# Side-chain preferences of a minibinder against a cyanobacterial pRiA4b Orf3-like protein

A tryptophan on a helix is the most distinctive residue of the binding site on this target, a plasmid pRiA4b Orf3-like domain-containing protein from Cyanophyceae. The site also takes in several acidic side chains, neighbouring loops and part of a sheet. All structures and outcomes described here were computed rather than measured, so each statement about binding is a prediction drawn from a modelled interface.

Target sequence: MTQGQMPAPNPIQLKITLVDSEPEVWRQVVVPAAVTLADLHGIIQDAMGWQRLHDHSFQIGLGNKRSLLAEEKLLSAVLTKAGDSPEERLRQRSLYYNYDAENGWQHRLVAEPLTAMETADEKVAAARLPVCLAGEAACPPEGSGGIWGYDQFMAQLEDVEDPDYITLLDQYGDFDPNAFDLAAANARLLR

Starting sequence of the 64-residue minibinder: SVIADLKARVDRIHMALFRGEGEPDDLQAAIDEIDQALEEHGIDSPLIQKYLRKKRRRVAELAQ

Backbone model:
């Protein structure tokens, strides 16, 4: 086998879920095989709709079992561990992306089989990677106070008797917690 | 208020656990203090119950 004739590695499909969100906020993306965790940070920001205003980190595991991941690592290297089946270990691993230490937005990342790929490399390899395939619900506004603050914010928007109701409608009246705009997510990813 | 102060303490403990510091039992104990305060004061708040359900889920996950 000569150099440069190896097939390109397959893209990676991820489901990104904002932990404890109600309505459940999730995105399904396909990323290049050679993506670093630094690149993945930008991809998650764009798919979710975050504005890159705060610190972030990646980790495997939680609490005292967690391992922080260096940003220069390849996502594919995180998914492959010597001595274990990569597919089995990935499906059972808790890979997390943490955004904004003050608000604590935690995202669970799960690798999935590629969806809707008619010919393995044609559409995706020639296409615009990264790409968002699907998602549900709006990204919480930046600074909305984490899951608790966001739950409170949404409850206030639905309560016409809340003392702050008029002010919240004036500022956020067009916000719909259930709305997800796939075309907008992909427009951000193309930048 | 008493509930607001207890919630702030729960949040601090959870954020410390998020960073790998402390024990899940400390978070559970802080959650239980909110439950006790709600019962003592006769408070029925669906929003606070939603918060507590989510924190108990975090304790369960961190204990694994």
């Amino acid at each position: 086998m000569t150099q440069g004739q190896m097939p390109a590695p397959n893209p990676i499909q991820l489901k990104i879920t904002l932990v404890d969100s109600e309505p459940e906020v999730w995105r399904q993306v396909v990323v290049p095989a050679a993506v670093t965790l630094a690149d993945l940070h930008g991809i998650i920001q764009d798919a979710m709709g975050w504005q890159r205003l705060h610190d972030h980190s990646f980790q495997i595991g939680l609490g005292n079992k967690r391992s922080l991941l260096a940003e220069e690592k390849l996502l594919s290297a995180v998914l492959t561990k010597a001595g274990d089946s990569p597919e089995e270990r990935l499906r059972q691993r808790s890979l997390y992306y943490n955004y904004d230490a003050e608000n604590g937005w935690q995202h669970r990342l799960v690798a999935e089989p590629l969806t809707a790929m008619e010919t393995a490399d044609e559409k995706v390899a020639a296409a615009r990677l990264p790409v968002c395939l699907a998602g549900e619900a709006a990204c919480p506004p930046e600074g909305s106070g984490g899951i608790w603050g966001y739950d409170q914010f949404m409850a206030q928007l639905e309560d016409v008797e809340d003392p702050d109701y008029i002010t919240l409608l004036d500022q956020y009246g067009d916000f719909d917690p259930n709305a997800f705009d796939l075309a907008a997510a992909n427009a951000r990813l193309l930048r | 208020s008493v509930i607001a102060d207890l919630k702030a303490r729960v949040d601090r403990i959870h954020m410390a656990l998020f960073r790998g510091e402390g024990e899940p039992d400390d978070l559970q104990a802080a959650i239980d203090e909110i439950d006790q305060a709600l019962e003592e004061h006769g408070i029925d708040s669906p929003l606070i119950q939603k918060y507590l359900r989510k924190k108990r889920r975090r304790v369960a996950e961190l204990a694994q």

In the starting model, binder K7 on helix 1 and L47 and Y51 on helix 3 lay against that tryptophan, target W148. Binder K50, K54, R57 and R58 faced an acidic patch formed by target D20, E22 and D151, while binder F18 rested on the sheet. Each variant was made from the parent, meaning the best design up to that point, and was compared with it. All changes were in the binder.

## 1. Positions 47 and 61

Changing L to H at position 47 and E to D at position 61 was predicted to weaken binding greatly. L47 had rested against target W148, D151 and Q152, whereas the more polar histidine made no lasting contact. E61 had formed a salt bridge with target R108 and a hydrogen bond to target Y96. Aspartate, one carbon shorter, kept neither and only grazed target L62. Either loss could explain the result.

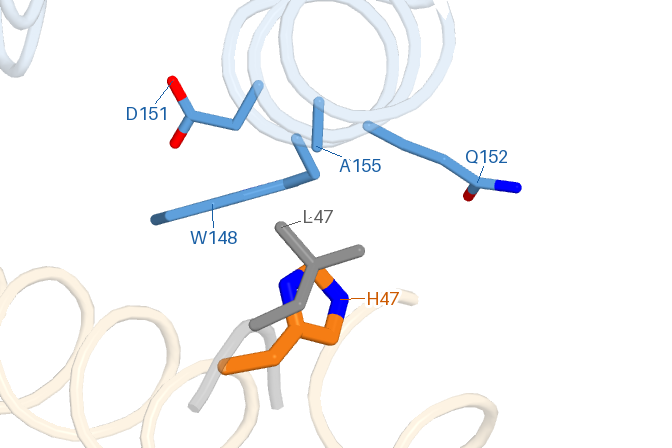
L to H at position 47, with the old side chain in gray, the new one in orange and target W148, D151, Q152 and A155 in blue. Dashes in these pictures mark polar contacts in a single prediction; a bond that most other predictions lack is treated as absent in the text.

## 2. Positions 15 and 62

With M to L at position 15 and L to R at position 62, the variant scored far below the parent. It could not be placed reliably on the target. M15 had only brushed target A101 and G104, but binder L62 had made a nonpolar contact with the target's own L62, which a charged arginine would probably suit poorly.

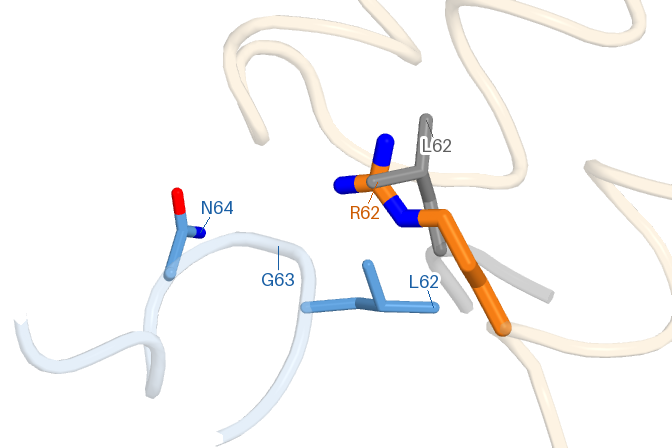
L to R at position 62, beside target L62, G63 and N64.

## 3. Positions 2 and 62

Predicted affinity increased with V to A at position 2 and L to I at position 62. Position 2 had no stable target contact in either form, and isoleucine preserved the contact with target L62. Elsewhere, binder F18 reached target G104 and binder E23 gained a hydrogen bond to target N64, although binder E61 lost its bond to target Y96. The binder may have settled differently, but neither change was tested alone. This variant became the parent.

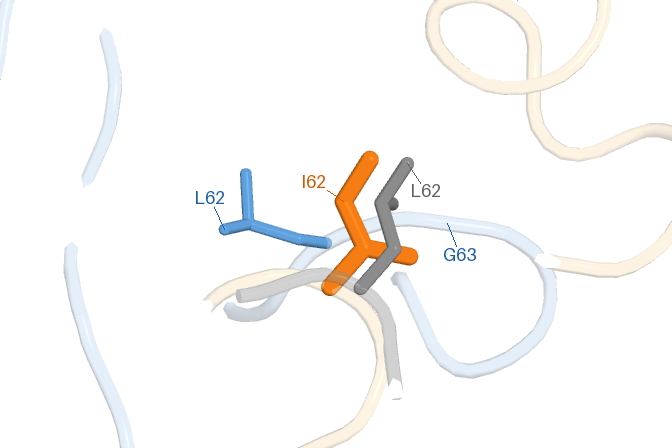
L to I at position 62, beside target L62 and G63.

## 4. Positions 7, 11 and 51

Together, K to E at position 7, D to G at position 11 and Y to F at position 51 left predicted affinity about the same. E7 and F51 both stayed against target W148, which G11 only skimmed. Binder V10 joined them, and binder H14 formed hydrogen bonds to the backbone of target N103 and G104. Losses along helix 3, including the salt bridge from binder R57 to target D20, may have offset these gains. The parent was retained.

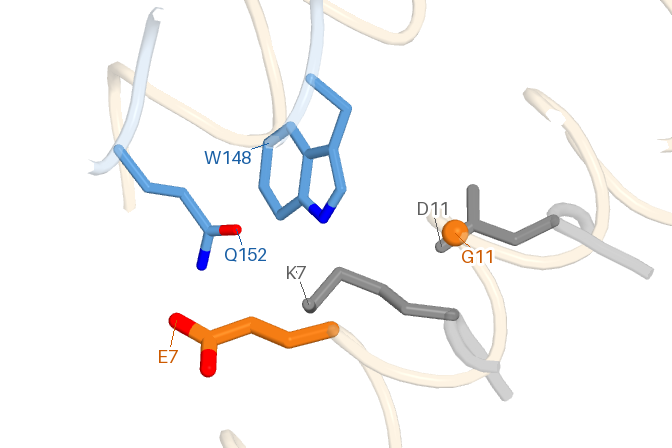
K to E at position 7 and D to G at position 11, with target W148 and Q152.

## 5. Positions 54 and 61

A variant carrying K to L at position 54 and E to Y at position 61 was predicted to bind far more weakly. K54 had donated a hydrogen bond to the backbone of target D20 and paired with target D151, while E61 had paired with target R108. Neutral replacements cannot form those salt bridges, which may be why no dependable complex emerged.

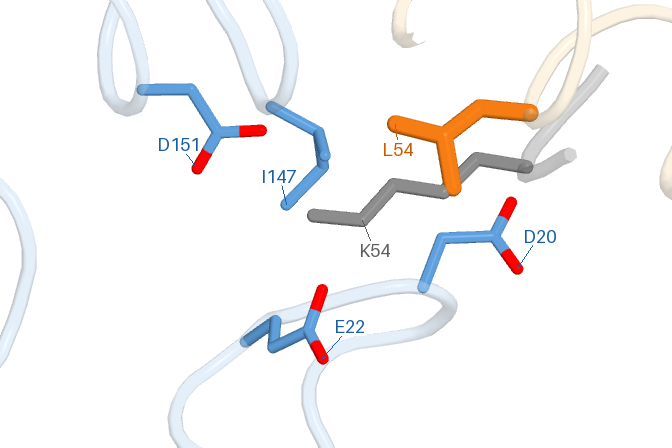
K to L at position 54, among target D20, E22, I147 and D151.

## 6. Positions 15, 19 and 50

Predicted affinity decreased sharply after M to E at position 15, R to V at position 19 and K to Y at position 50. The binder's placement became uncertain. In the parent, M15 touched target G104, the backbone of R19 bonded to target R66, and K50 formed salt bridges with target E22 and D151. All three changes made the binder more negative, a plausible handicap at an acidic site.

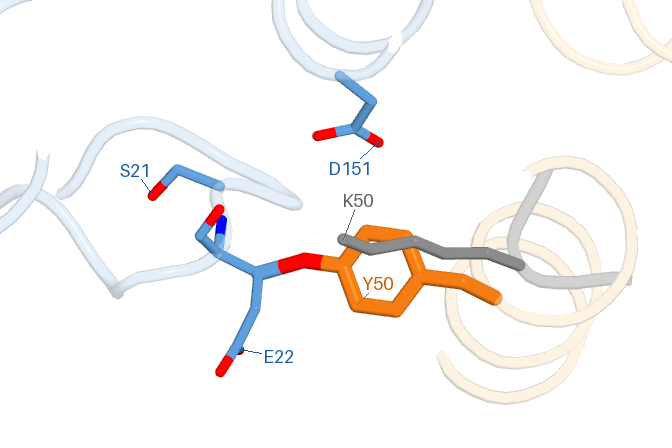
K to Y at position 50, near target S21, E22 and D151.

## 7. Positions 20 and 50

The combination of G to W at position 20 and K to T at position 50 was predicted to diminish binding severely. No trustworthy arrangement was found. G20 sat in a loop at the margin of target G63, N64 and R66, where tryptophan might be too bulky or restrict the turn. Threonine also removed the charge that had paired with target E22 and D151.

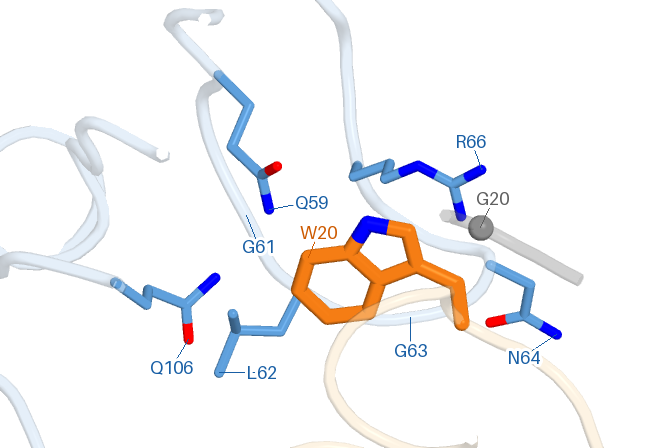
G to W at position 20, with target Q59, G61, L62, G63, N64, R66 and Q106.

## 8. Positions 36 and 51

With Q to A at position 36 and Y to F at position 51, the variant was predicted to bind more tightly. Position 36, on helix 2, made no persistent target contact. F51, lacking the tyrosine hydroxyl, lay against target I147 as well as W148, and binder V10 and D11 also closed on the tryptophan, though binder K50 lost its hold on target D151. A nonpolar ring may suit this surface, but the same change gave no net gain in variant 4, so any benefit seems to depend on context. Both changes were carried forward.

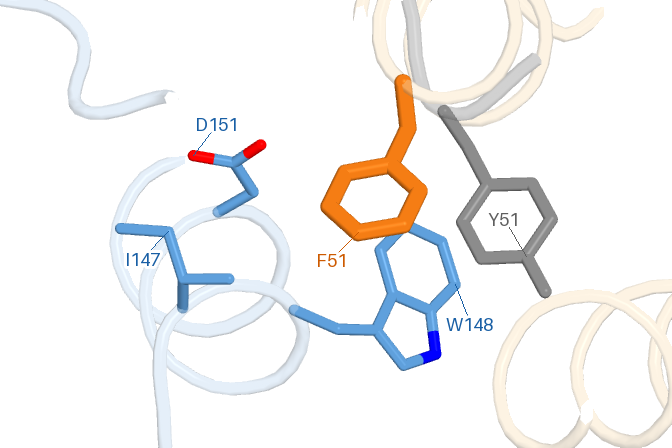
Y to F at position 51, beside target I147, W148 and D151.

## 9. Positions 7, 11 and 46

The variant with K to E at position 7, D to G at position 11 and P to E at position 46 scored about level with the parent. E7 stayed on target W148 and added a hydrogen bond to it through the binder backbone, whereas G11 gave up most of the aspartate's contact with that ring. Position 46 remained off the interface. As in variant 4, charge reversal at position 7 appeared tolerated, but the changes were not kept.

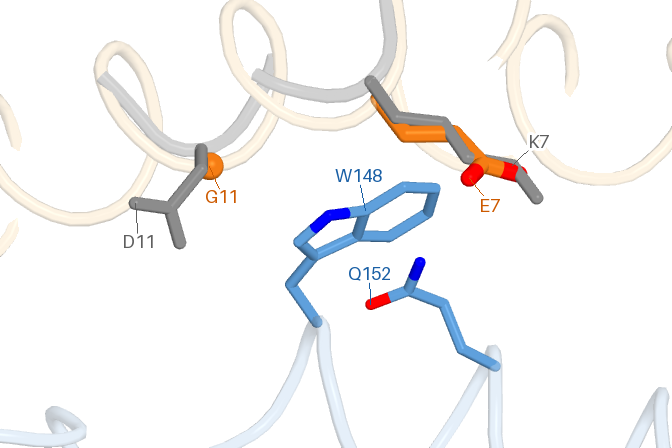
K to E at position 7 and D to G at position 11, near target W148 and Q152.

## 10. Positions 19, 48 and 54

Changing R to G at position 19, I to G at position 48 and K to W at position 54 was predicted to weaken binding drastically. The complex could not be modelled with confidence. Tryptophan could not reproduce the salt bridges from K54 to target E22 and D151. I48 had scarcely reached target W148, but glycine there may have destabilised helix 3.

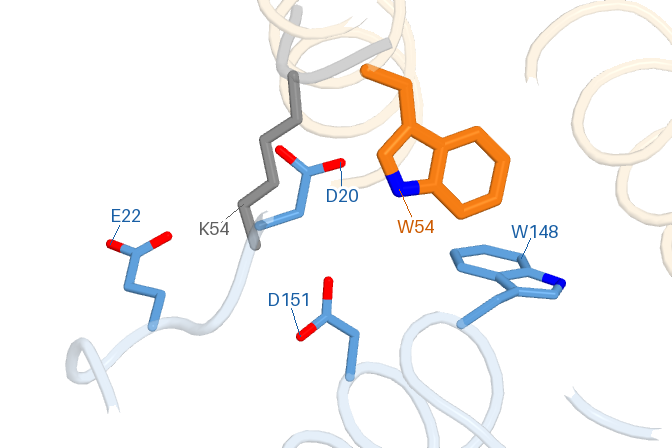
K to W at position 54, overlaid on the parent's pose, with target D20, E22, W148 and D151.

## 11. Positions 47 and 55

Predicted affinity was essentially unchanged by L to I at position 47 and K to F at position 55. Isoleucine held on to target W148 but not D151 or Q152, and F55 lost the lysine's salt bridge to target D20. Binder K50 regained its pairing with target D151, perhaps in compensation. The parent stayed in place.

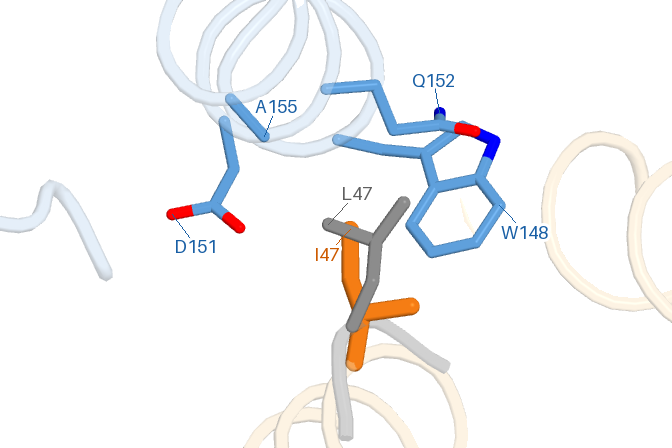
L to I at position 47, with target W148, D151, Q152 and A155.

## 12. Positions 18, 58 and 61

A variant combining F to A at position 18, R to Q at position 58 and E to R at position 61 scored far below the parent. Its binding geometry was unresolved. F18 had covered target N98, D100, A101 and G104 to Q106, far more than alanine can span. Glutamine removed the charge facing target D20, and R61 would set a positive charge near target R108.

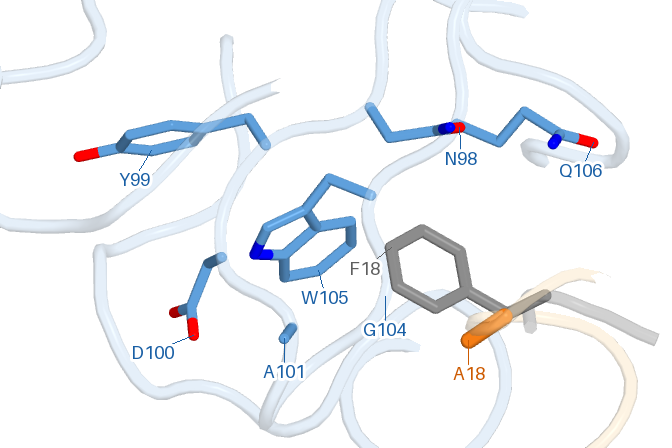
F to A at position 18, with target N98 to A101 and G104 to Q106.

## 13. Positions 18, 54 and 61

The changes F to M at position 18, K to R at position 54 and E to I at position 61 were predicted to diminish binding greatly. No reliable complex was obtained, even though methionine is hydrophobic and arginine remains positive. Side-chain shape may matter at those positions, or losing the pairing of E61 with target R108 may have been enough.

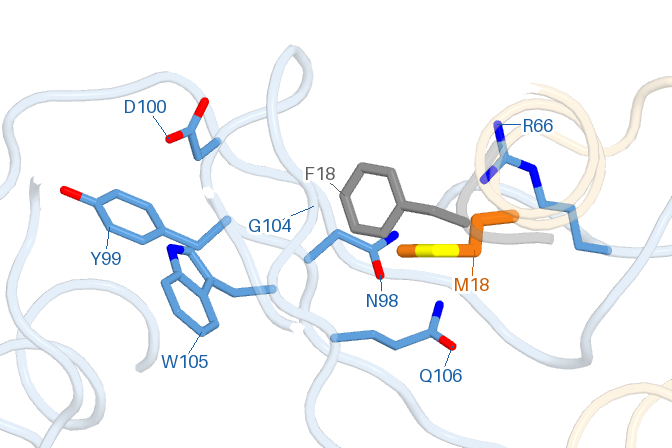
F to M at position 18, overlaid on the parent's pose, with target R66, N98 to D100 and G104 to Q106.

## 14. Positions 18, 47 and 61

After F to V at position 18, L to A at position 47 and E to S at position 61, predicted affinity decreased steeply. The model did not settle on a credible placement. Each replacement was smaller, so the binder probably lost contact around target Q106, W148 and R108 at once.

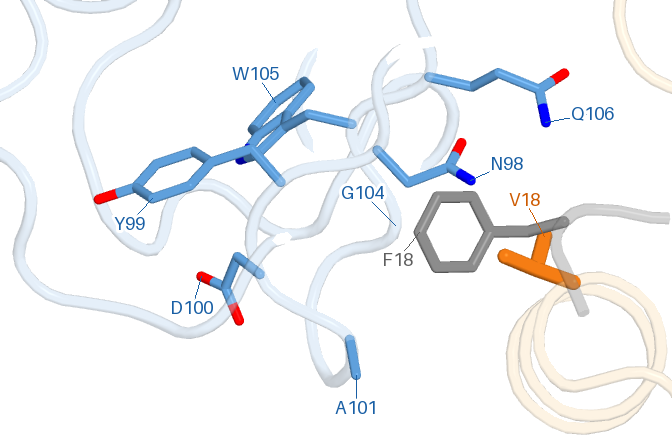
F to V at position 18, with target N98 to A101 and G104 to Q106.

## 15. Positions 19 and 62

With R to N at position 19 and I to V at position 62, the variant was predicted to bind more weakly. N19 kept the backbone hydrogen bond to target R66, and V62 still met target L62 and G63, so the local contacts did not explain the decline. Farther away, binder D11 and H14 left target W148 while binder I48 moved onto it.

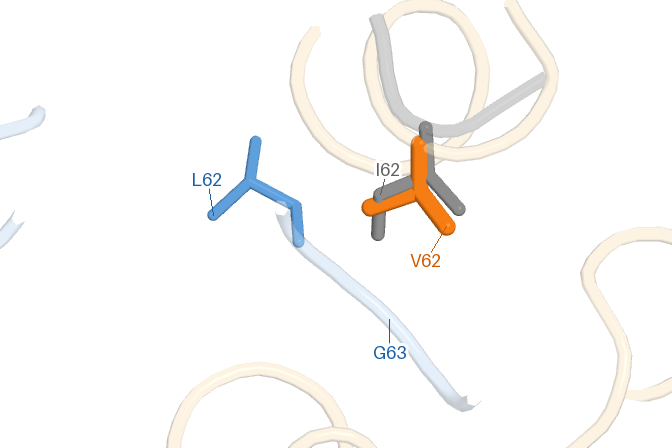
I to V at position 62, beside target L62 and G63.

## 16. Positions 54, 58 and 61

Introducing K to P at position 54, R to M at position 58 and E to N at position 61 was predicted to weaken binding severely. The binder had no well-defined position on the target. Helix 3 had lost charges that paired with target D20, E22, D151 and R108, and proline probably distorted the helix as well.

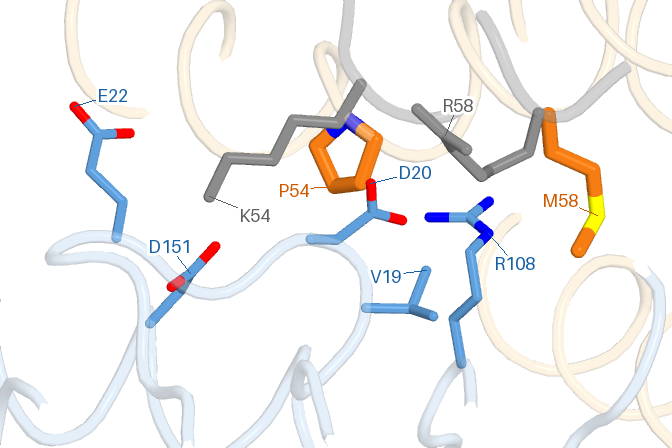
K to P at position 54 and R to M at position 58, overlaid on the parent's pose, with target V19, D20, E22, R108 and D151.

## 17. Positions 15 and 54

The variant bearing M to T at position 15 and K to Y at position 54 scored far below the parent. T15 lost the methionine's contacts with target E102 and N103. Y54 still lay against target D20 and formed a hydrogen bond to target E22, but the lysine's salt bridges were gone. A neutral donor thus seemed a poor substitute for a charge, although position 15 may have contributed.

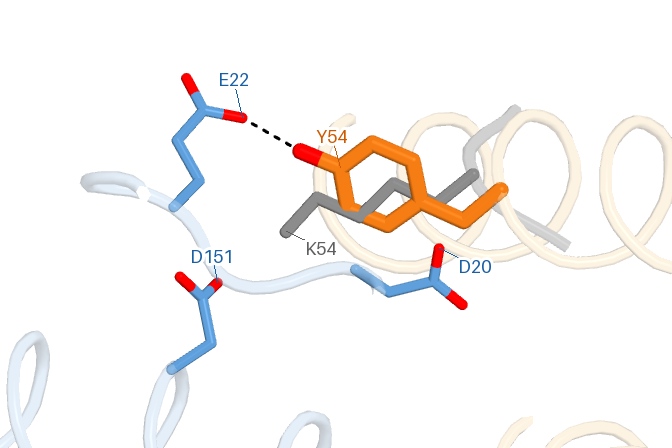
K to Y at position 54, among target D20, E22 and D151.

## 18. Positions 11, 37 and 55

Changing D to G at position 11, A to G at position 37 and K to L at position 55 was predicted to boost binding. The new side chains offered no direct explanation: G11 only grazed target W148, position 37 stayed off the interface, and L55 gave up a salt bridge to target D20. The gains lay elsewhere, as binder M15, L47 and R58 reached target G104, A155 and V19, respectively. Glycine may have let the binder reseat, but it brought no net gain in variants 4 and 9 and cannot take the credit alone. All three changes were kept.

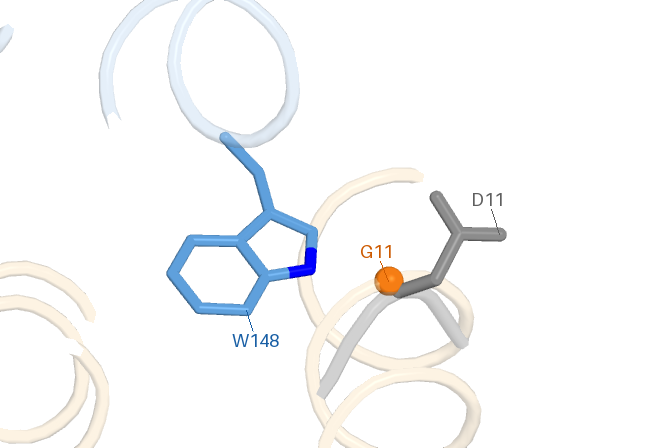
D to G at position 11, beside target W148.

## The resulting design and what the target favors

Variant 18 was the best design overall and was predicted to bind far more tightly than the start. It had accumulated A2, G11, A36, G37, F51, L55 and I62.

Final sequence: SAIADLKARVGRIHMALFRGEGEPDDLQAAIDEIDAGLEEHGIDSPLIQKFLRKLRRRVAEIAQ

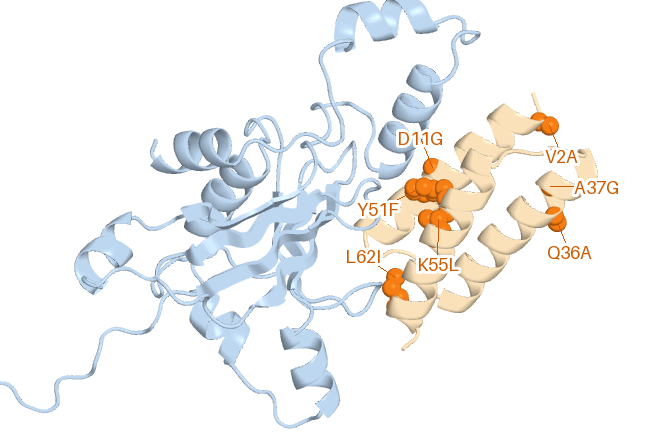
The final complex, with the target in pale blue, the binder in pale orange and the side chains that differ from the start as orange spheres.

Because every variant combined changes, the preferences of single positions remain inferences. The predictions favor a largely nonpolar cradle for target W148, built from binder V10, H14 and I48, leucine or isoleucine at position 47, and an aromatic ring at position 51. Opposite target D20, E22 and D151 they favor positive side chains, especially lysine at position 54, supported by binder K50 and R58. The charge at position 55 was dispensable.

Across the sheet and adjoining loops, the predictions favor phenylalanine at position 18, glutamate at position 61 to reach target R108, and a branched hydrophobic residue such as isoleucine at position 62. They argue against shrinking binder F18 or L47, neutralising K50, K54 or R58, shortening or reversing the charged side chain of E61, and placing bulk at position 20, a charge at position 62 or a helix-breaking residue within helix 3.